Q: Which surface of the target does this binder cover, and what are the two sequences? The target is the HTH-type transcriptional regulator NmtR from Bacteroidetes bacterium ADurb.Bin408, and the binder is a minibinder of 85 residues.
Target: MNKNFLDVKRLKEASSKLRVIAHPMRIAIIKLLLDNKKMNVTEIYTALGIEQASASHHLNLLKNKSILVSKRDGKNTIYSLKHNALSQIVECLSKCEEQ
Starting binder: MSEKEEEKLEVMKEFVKPMLEIVTAFMKFKGKRDLSESSKKLYKKMAKRAFKAVLEEARKEGGEDEEEKEELKELEKKLDELLKQ

Here is the predicted structure of the unmutated complex.
Amino acid sequence: MNKNFLDVKRLKEASSKLRVIAHPMRIAIIKLLLDNKKMNVTEIYTALGIEQASASHHLNLLKNKSILVSKRDGKNTIYSLKHNALSQIVECLSKCEEQ
Amino acid sequence: MSEKEEEKLEVMKEFVKPMLEIVTAFMKFKGKRDLSESSKKLYKKMAKRAFKAVLEEARKEGGEDEEEKEELKELEKKLDELLKQ
């Protein structure tokens, strides 16, 4: 019996999370949140120069895969990264490129 | 080749594509069009690091015995071979 080994189902689930990160706009959102820590949707779509509906779509995809979290602050929804190994991939790419 | 080995190879392919897509998406975010040889070295370096992060995310707690460590090393080795393509 294969105990304590990597589970193919979990590997496939982790792979699906990678696919959500693999989009230029979603990379940009993650980078913004790395740099600014917390942002509401207006700050995000304004910084990216895209429509609110587009930003909300990408934010929902990232949230559904637990790449970021949201918290209500009055009328605003504040987004931030969920600090895990997957969100750190973009941080690692940014640091390695600078060198 | 056993069914177990074939299944692991399929999982390895599941990681290689998203990793390449992440690096490609990052280069597009930075406004870069072409992958240079330096960018390919960056891709390989980051793919290994991201692969380890994904394995850690997928791994159950308490999986630190010697057999699991050897399997992880073997998977990393196969990832290196796939990335040469």

A: It covers a mostly nonpolar surface built from several target helices. Target Leu11, Leu18, Ile21 and Ile27 lie on it, joined by Leu86, Ile89, Cys92 and Leu93 from near the far end of the chain. Charged residues are scattered among them: Lys3, Asp7, Arg10, Arg19, Lys31 and Glu97. The binder's first helix runs along much of this surface, its second helix adds further contacts, and its third contributes a few. Both the structures and the outcomes discussed here are calculated; nothing has been measured.

Q: Trial 1 puts glutamate in place of Pro18, on the binder's first helix. How does it fare?

A: It underperforms the starting design in silico, so the start remains the running best. Binder Pro18 packs against target Leu18 and Arg19; with glutamate, the prediction settles on no reliable placement. A likely reason is that a charged side chain is a poor neighbour for nonpolar Leu18, even with Arg19 close by.

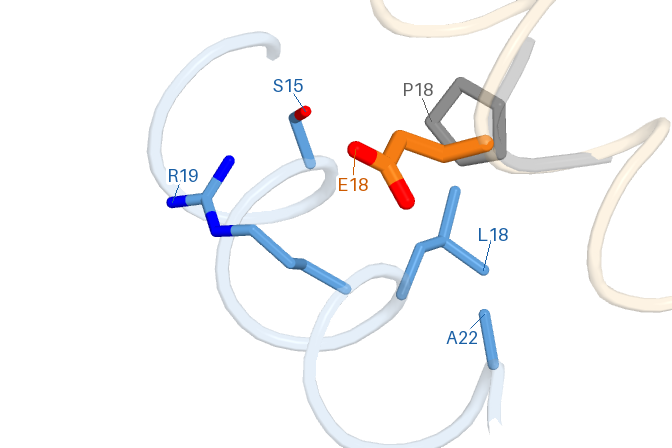
Binder Pro18 (gray) and its glutamate replacement (orange) near target Ser15, Leu18, Arg19 and Ala22 (blue). The close-ups each come from a single predicted structure, whose polar contacts are dashed; only those that persist from model to model count as bonds in the text.

Q: Trial 2 makes two mutations on the first helix: histidine in place of Glu14 and glutamine in place of Phe15. What happens?

A: In silico, the pair underperforms the running best, which stays unchanged. Binder Glu14 forms a salt bridge with target Arg19, and binder Phe15 packs on Leu11 and Ser15. The variant has no dependable modelled pose. Losing a negative charge opposite Arg19 and an aromatic ring beside Leu11 may both hurt, but the trial can't separate them.

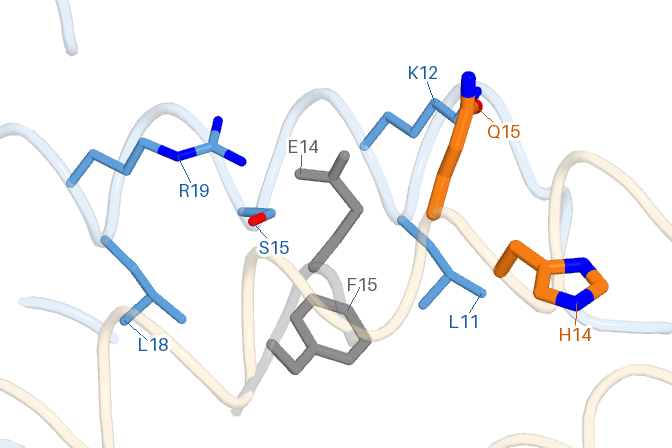
Histidine at binder position 14 and glutamine at 15, laid onto the earlier design's pose, with target Leu11, Lys12, Ser15, Leu18 and Arg19.

Q: Trial 3 puts alanine in place of Val11, again on the first helix. Does trimming this side chain matter?

A: Yes: it outperforms the start in silico and becomes the running best. Alanine still packs on target Val8 and Leu11, as valine does. Nearby, binder Phe15 now packs on target Ala14, and its backbone hydrogen-bonds to Ser15, though its packing on Ser15 goes. Binder Leu42 and Val54 also lose one contact each, with Glu97 and Leu18. The smaller side chain perhaps lets the helix sit better here.

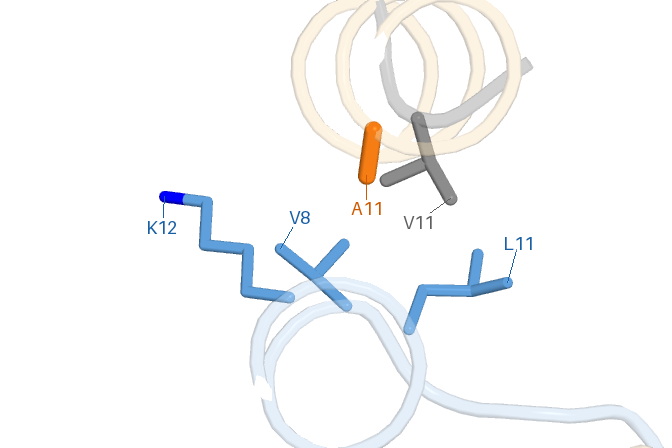
Alanine in place of binder Val11, near target Val8, Leu11 and Lys12.

Q: Trial 4 starts from that design and puts asparagine in place of Glu21 on the first helix. What does removing the charge do?

A: It performs on a par with the running best in silico, so the mutation isn't carried forward. Both side chains only graze target Ala22. Binder Phe29 picks up packing on Pro24, without a clear gain overall. With so little contact at position 21, its charge probably counts for little.

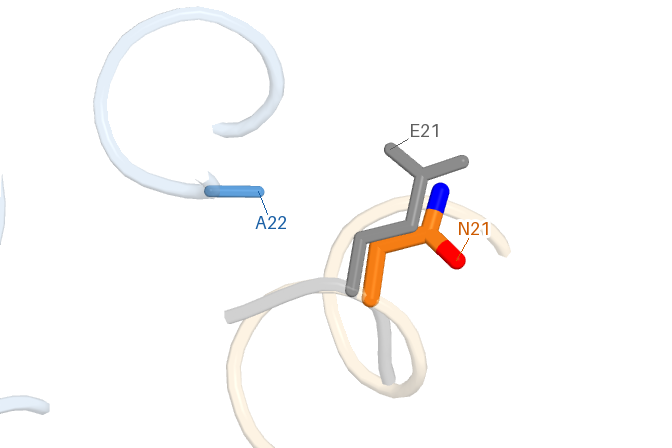
Asparagine in place of binder Glu21, near target Ala22.

Q: Trial 5 combines two first-helix mutations, valine in place of Ile22 and tyrosine in place of Phe26. How do they do together?

A: The pair outperforms the running best in silico and replaces it. Valine keeps the packing on target Leu18, Ile21 and Ala22 but gives up Ile89. Tyrosine packs on Ile27, Val90 and Leu93 and hydrogen-bonds to Glu97, where phenylalanine packs on Ile27, Leu93, Ser94 and Glu97. Tyrosine may suit a spot that is part nonpolar, part charged, though the credit can't be divided between the two mutations.

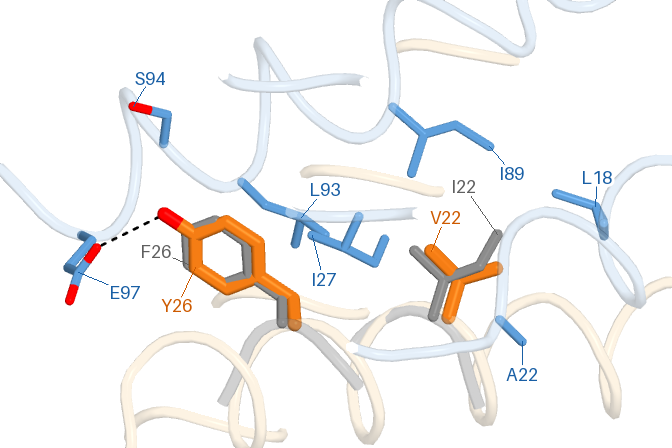
Valine at binder position 22 and tyrosine at 26, with target Leu18, Ala22, Ile27, Ile89, Leu93, Ser94 and Glu97.

Q: Trial 6 puts arginine in place of Lys8, near the start of the first helix. Is one positive side chain as good as another?

A: Here, roughly so: the variant matches the running best in silico, which stays as it is. Lysine packs on target Leu6, while arginine makes only light contact with Asn4, Leu6 and Val8. The unchanged charge may be why so little changes.

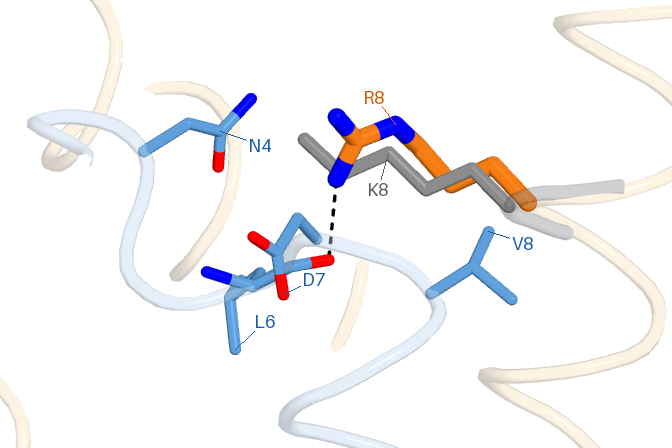
Arginine in place of binder Lys8, near target Asn4, Leu6, Asp7 and Val8.

Q: Trial 7 makes three mutations on the first helix: leucine in place of Glu7, glutamine in place of Tyr26 and histidine in place of Phe29. What is the result?

A: The triple variant underperforms the running best in silico by a wide margin and is dropped. Before the change, binder Glu7 packs on target Val8, Tyr26 holds Ile27, Val90, Leu93 and Glu97, and Phe29 packs on Pro24, Ile27, Ala28 and Lys31. Afterwards no trustworthy pose emerges. Replacing two large aromatics with more polar side chains is a plausible cause, but no single mutation is isolated.

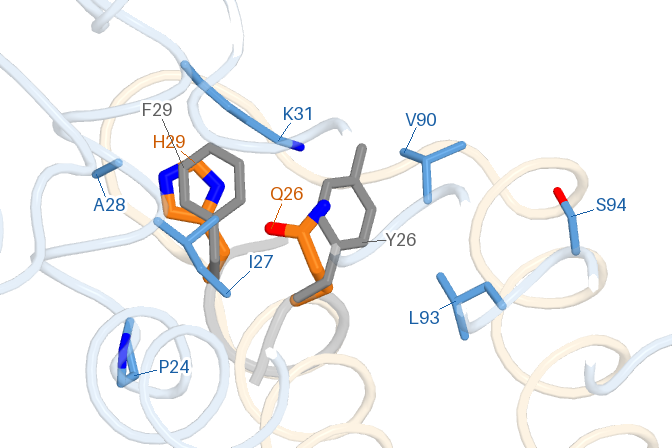
Glutamine at binder position 26 and histidine at 29, near target Pro24, Ile27, Ala28, Lys31, Val90, Leu93 and Ser94.

Q: Trial 8 puts leucine in place of Lys8 and methionine in place of Pro18, both on the first helix, and glutamine in place of Glu61 in a loop. Where does that lead?

A: It outperforms the running best in silico by a wide margin and takes its place. Leu8 packs on target Asp7 and Val8, where lysine packs on Leu6. Met18 keeps proline's contacts with Ser15, Leu18 and Arg19. Gln61 loses the salt bridge that glutamate makes with Arg10. The binder also shifts, bringing Leu35 onto Leu93 and Leu42 onto Cys92 and Cys96. More nonpolar surface on the first helix may help, but the three mutations arrive together and share the result.

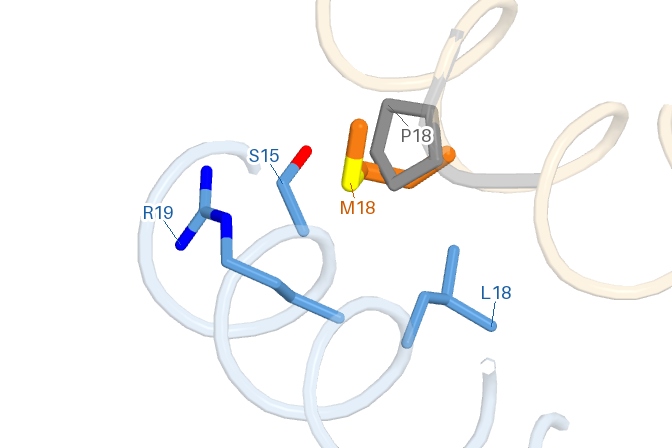
Methionine in place of binder Pro18, near target Ser15, Leu18 and Arg19.

Q: Trial 9, built on that design, puts methionine in place of Ala11 and tyrosine in place of Phe15 on the first helix. Is there room?

A: The pair underperforms the running best in silico by a large margin, so neither mutation is kept. Ala11 packs on target Val8 and Leu11, and Phe15 on Leu11, Ala14 and Leu18; the variant yields no firm placement. Both new side chains are larger, and crowding is a reasonable suspicion, without showing which one matters more.

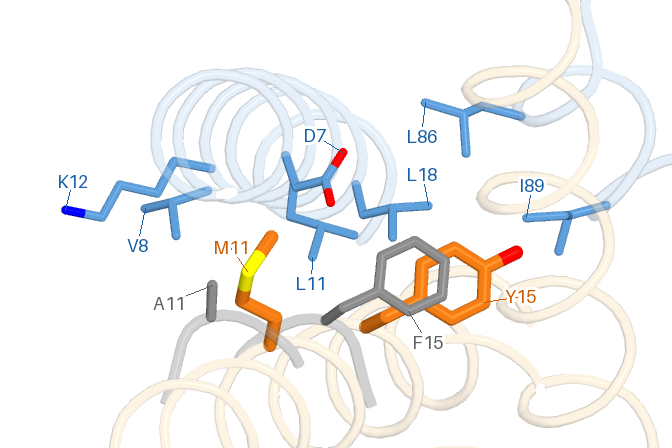
Methionine at binder position 11 and tyrosine at 15, laid onto the earlier design's pose, with target Asp7, Val8, Leu11, Lys12, Leu18, Leu86 and Ile89.

Q: Trial 10 moves to the second helix, with leucine in place of Ser38 and tyrosine in place of Phe51. What changes?

A: In silico it falls far short of the running best, which stands. Position 38 has no lasting target contact before or after. Phe51 packs on target Leu11, and tyrosine loses that contact. The pose shifts too, costing Leu35 its hold on Leu93 and Leu42 its hold on Cys92. The added hydroxyl may disfavour the nonpolar contact at Leu11, but Leu38 could also be to blame.

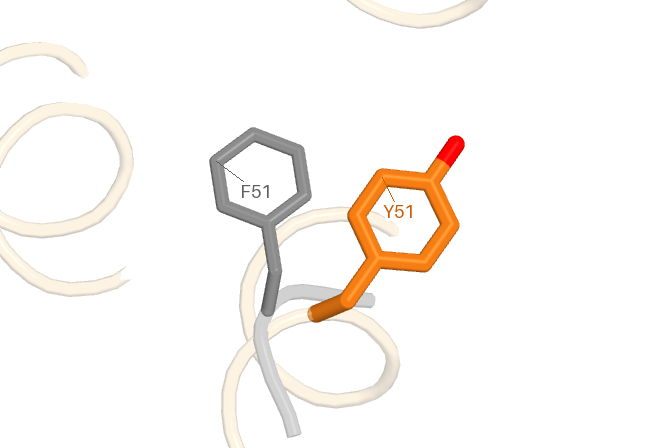
Tyrosine in place of binder Phe51, with the old binder laid onto the new pose and no target residue close enough to draw.

Q: Trial 11 puts valine in place of both Ala58 and Arg59, at the end of the second helix. How does the pair rank?

A: It underperforms the running best in silico and is set aside. Ala58 packs on target Leu6 and Arg10, whereas Val58 only brushes Phe5. Arg59 forms a salt bridge with Asp7 despite lying near positive Lys3; Val59 packs on Phe5 instead. Losing the charge that pairs with Asp7 may contribute, though the binder also shifts and the mutations are not separated.

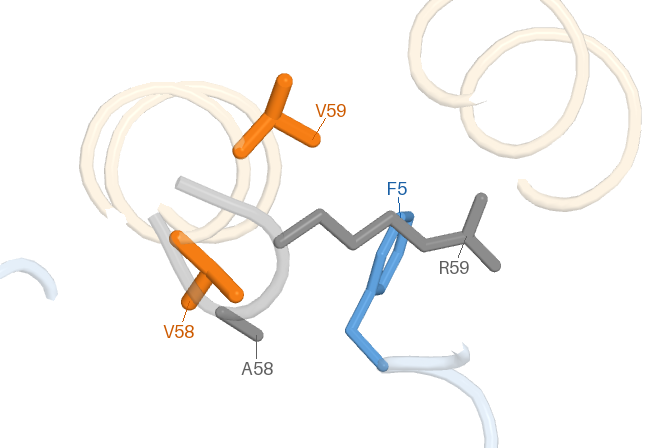
Valine at binder positions 58 and 59, with the old binder laid onto the new pose, near target Phe5.

Q: Trial 12 puts glutamate in place of Met18 on the first helix and serine in place of Leu42 on the second. Can a new charge pay its way?

A: Not in this pairing, which underperforms the running best in silico by a wide margin. Glu18 keeps methionine's contacts with target Ser15, Leu18 and Arg19 and even adds a salt bridge with Arg19. Ser42, however, loses leucine's packing on Cys92 and Cys96, and the pose shifts. The small polar serine probably leaves that nonpolar patch poorly covered, but Glu18 may hurt as well.

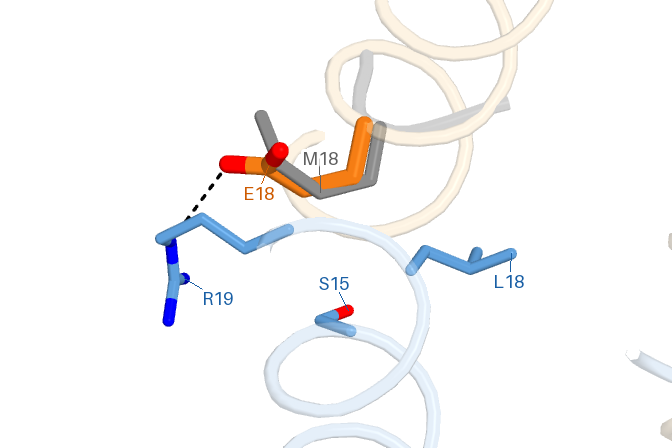
Glutamate in place of binder Met18, near target Ser15, Leu18 and Arg19.

Q: Trial 13 puts valine in place of Met12 on the first helix. Does this edge position matter?

A: The variant underperforms the running best in silico, again by a wide margin, and the earlier design is kept. Both side chains barely reach target Leu11, so direct contact doesn't explain the drop. The binder does shift: Leu35 loses Leu93, Leu42 loses Cys92 and Phe51 loses Leu11, while Met46 gains Leu93 and Cys96.

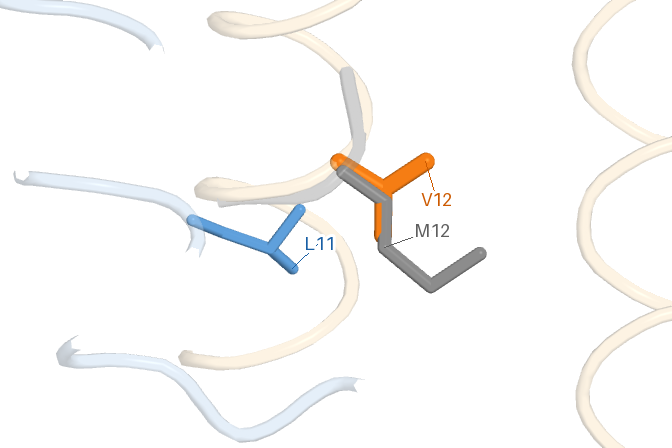
Valine in place of binder Met12, near target Leu11.

Q: Trial 14 puts aspartate in place of Glu14 and lysine in place of Val22, both on the first helix. What does the prediction say?

A: This pair is far behind the running best in silico and is not adopted. Glu14 has its salt bridge with target Arg19, and Val22 packs on Leu18, Ile21 and Ala22; the variant has no settled pose. A charged lysine among those nonpolar residues is a likely problem, though the shorter aspartate may add to it.

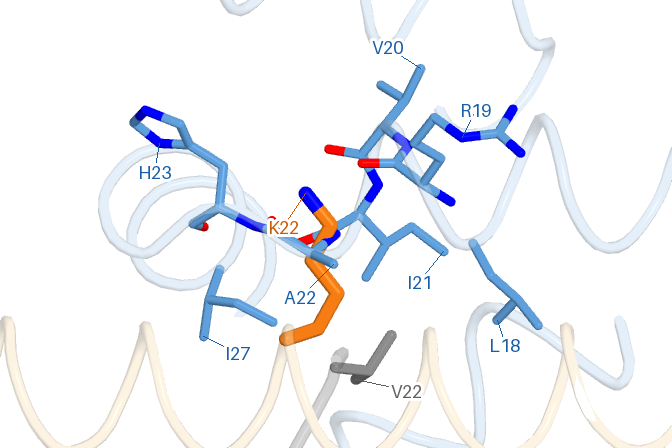
Lysine in place of binder Val22, laid onto the earlier design's pose, with target Leu18, Arg19, Val20, Ile21, Ala22, His23 and Ile27.

Q: Trial 15 puts phenylalanine in place of Leu35 in a loop, and glutamine in place of Ser39 and serine in place of Leu42 on the second helix. How does the trio do?

A: It underperforms the running best in silico, which remains in place. Phe35 loses leucine's packing on target Leu93, Ser42 keeps Cys96 but loses Cys92, and position 39 moves from a light touch on Cys96 to one on Glu97. Less nonpolar contact may be part of the cause, but the three mutations are confounded.

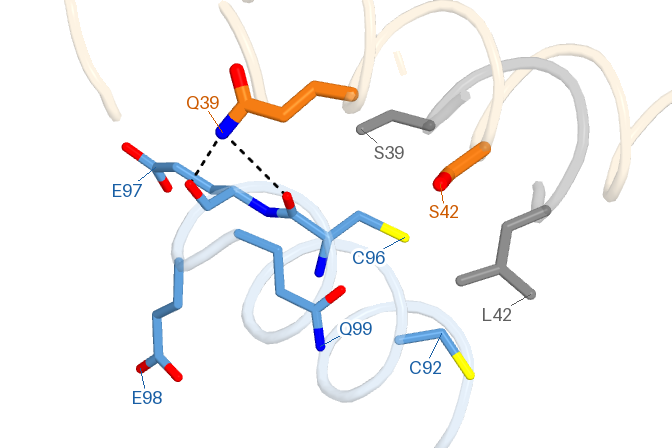
Serine at binder position 42 and glutamine at 39, near target Cys92, Cys96, Glu97, Glu98 and Gln99.

Q: Trial 16 tests glutamine in place of Ser39 by itself. Is it harmless alone?

A: No, it underperforms the running best in silico even alone, and serine stays. Both side chains only skim target Cys96, while binder Leu35 loses its packing on Leu93. The longer glutamine may disturb its surroundings, but the contacts give no firm explanation.

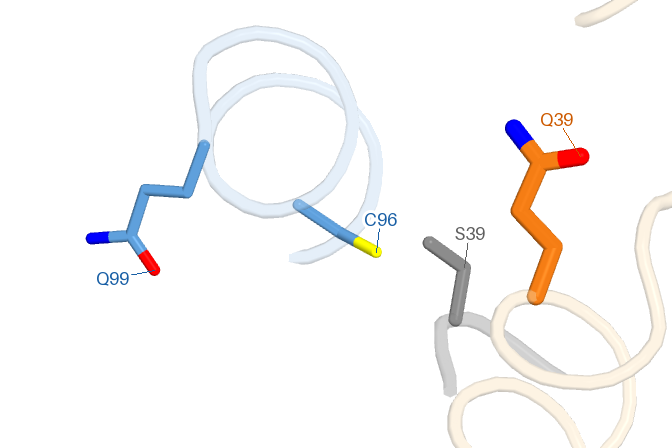
Glutamine in place of binder Ser39, near target Cys96 and Gln99.

Q: Trial 17 puts lysine in place of Ser38 on the second helix and tyrosine in place of Leu72 on the third. Do such distant positions count?

A: The pair underperforms the running best in silico, so it is not carried forward. Neither position holds a steady target contact before or after. Binder Ala58 loses its packing on Leu6, but that hardly accounts for the result, whose cause stays open.

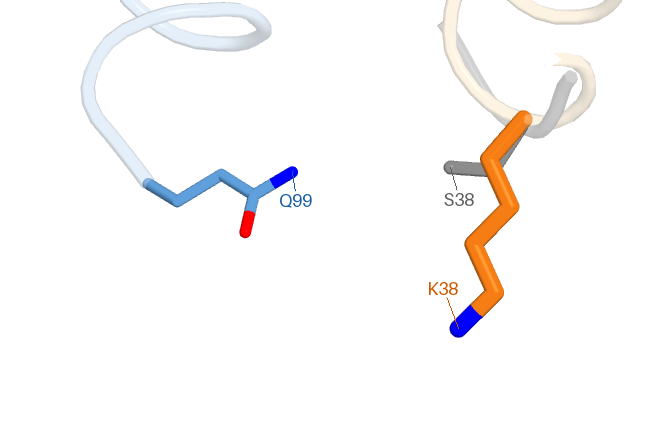
Lysine in place of binder Ser38, near target Gln99.

Q: Trial 18 puts tryptophan in place of Phe29 on the first helix and arginine in place of Lys45 on the second. Does a larger aromatic help?

A: Not here: the pair underperforms the running best in silico, and the design from trial 8 stays. Trp29 packs on the same target residues as phenylalanine, namely Pro24, Ile27, Ala28 and Lys31, and position 45 has no steady contact either way. The pose shifts, and Leu35 and Leu42 lose their packing on Leu93, Cys92 and Cys96. Tryptophan's extra bulk may be responsible, but Arg45 can't be excluded.

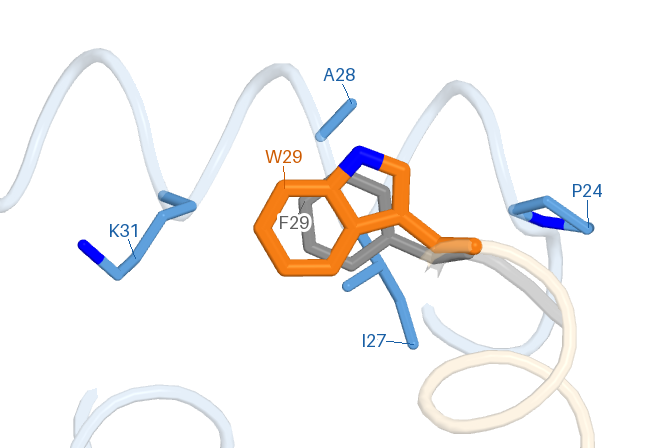
Tryptophan in place of binder Phe29, near target Pro24, Ile27, Ala28 and Lys31.

Q: Which design is the overall best, then?

A: The one from trial 8, which carries Leu8, Ala11, Met18, Val22, Tyr26 and Gln61. It outperforms the start in silico by a wide margin, and its interface is predicted with confidence.
Final binder: MSEKEEELLEAMKEFVKMMLEVVTAYMKFKGKRDLSESSKKLYKKMAKRAFKAVLEEARKQGGEDEEEKEELKELEKKLDELLKQ

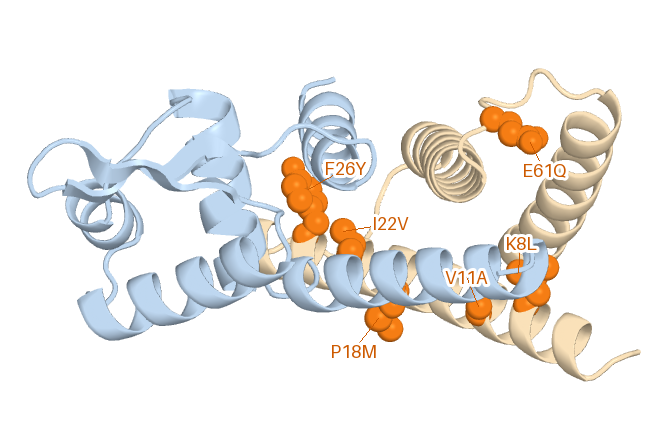
The whole final complex, target pale blue and binder pale orange, with the side chains that differ from the start as orange spheres.

Q: What does this target want from a binder?

A: The predictions favor a first helix with a nonpolar face and a few well-placed polar groups. Position 11 wants a small side chain: alanine beats valine on its own, and methionine appears only in a failing pair. Position 18 suits methionine beside target Leu18, while glutamate does poorly alone and in a pair. Leucine at 8 and valine at 22 belong to winning combinations, so their own shares are unknown. Phenylalanine at 15 and 29 and tyrosine at 26 are the aromatics to keep; every replacement tried for them from the final design or its forerunners loses, though always in company. Glutamate at 14 faces target Arg19, and arginine at 59 pairs with Asp7; both look worth keeping, with the same caution.

On the second helix, the predictions favor leucine at 42 against Cys92 and Cys96, and phenylalanine at 51 against Leu11, though neither is tested alone. Serine at 39 is better left alone, and so is methionine at 12, despite their slight contacts. The things to avoid are charge in the nonpolar stretch around Leu18 and Ile21, extra bulk at position 11, and the assumption that a residue with little target contact is free to change.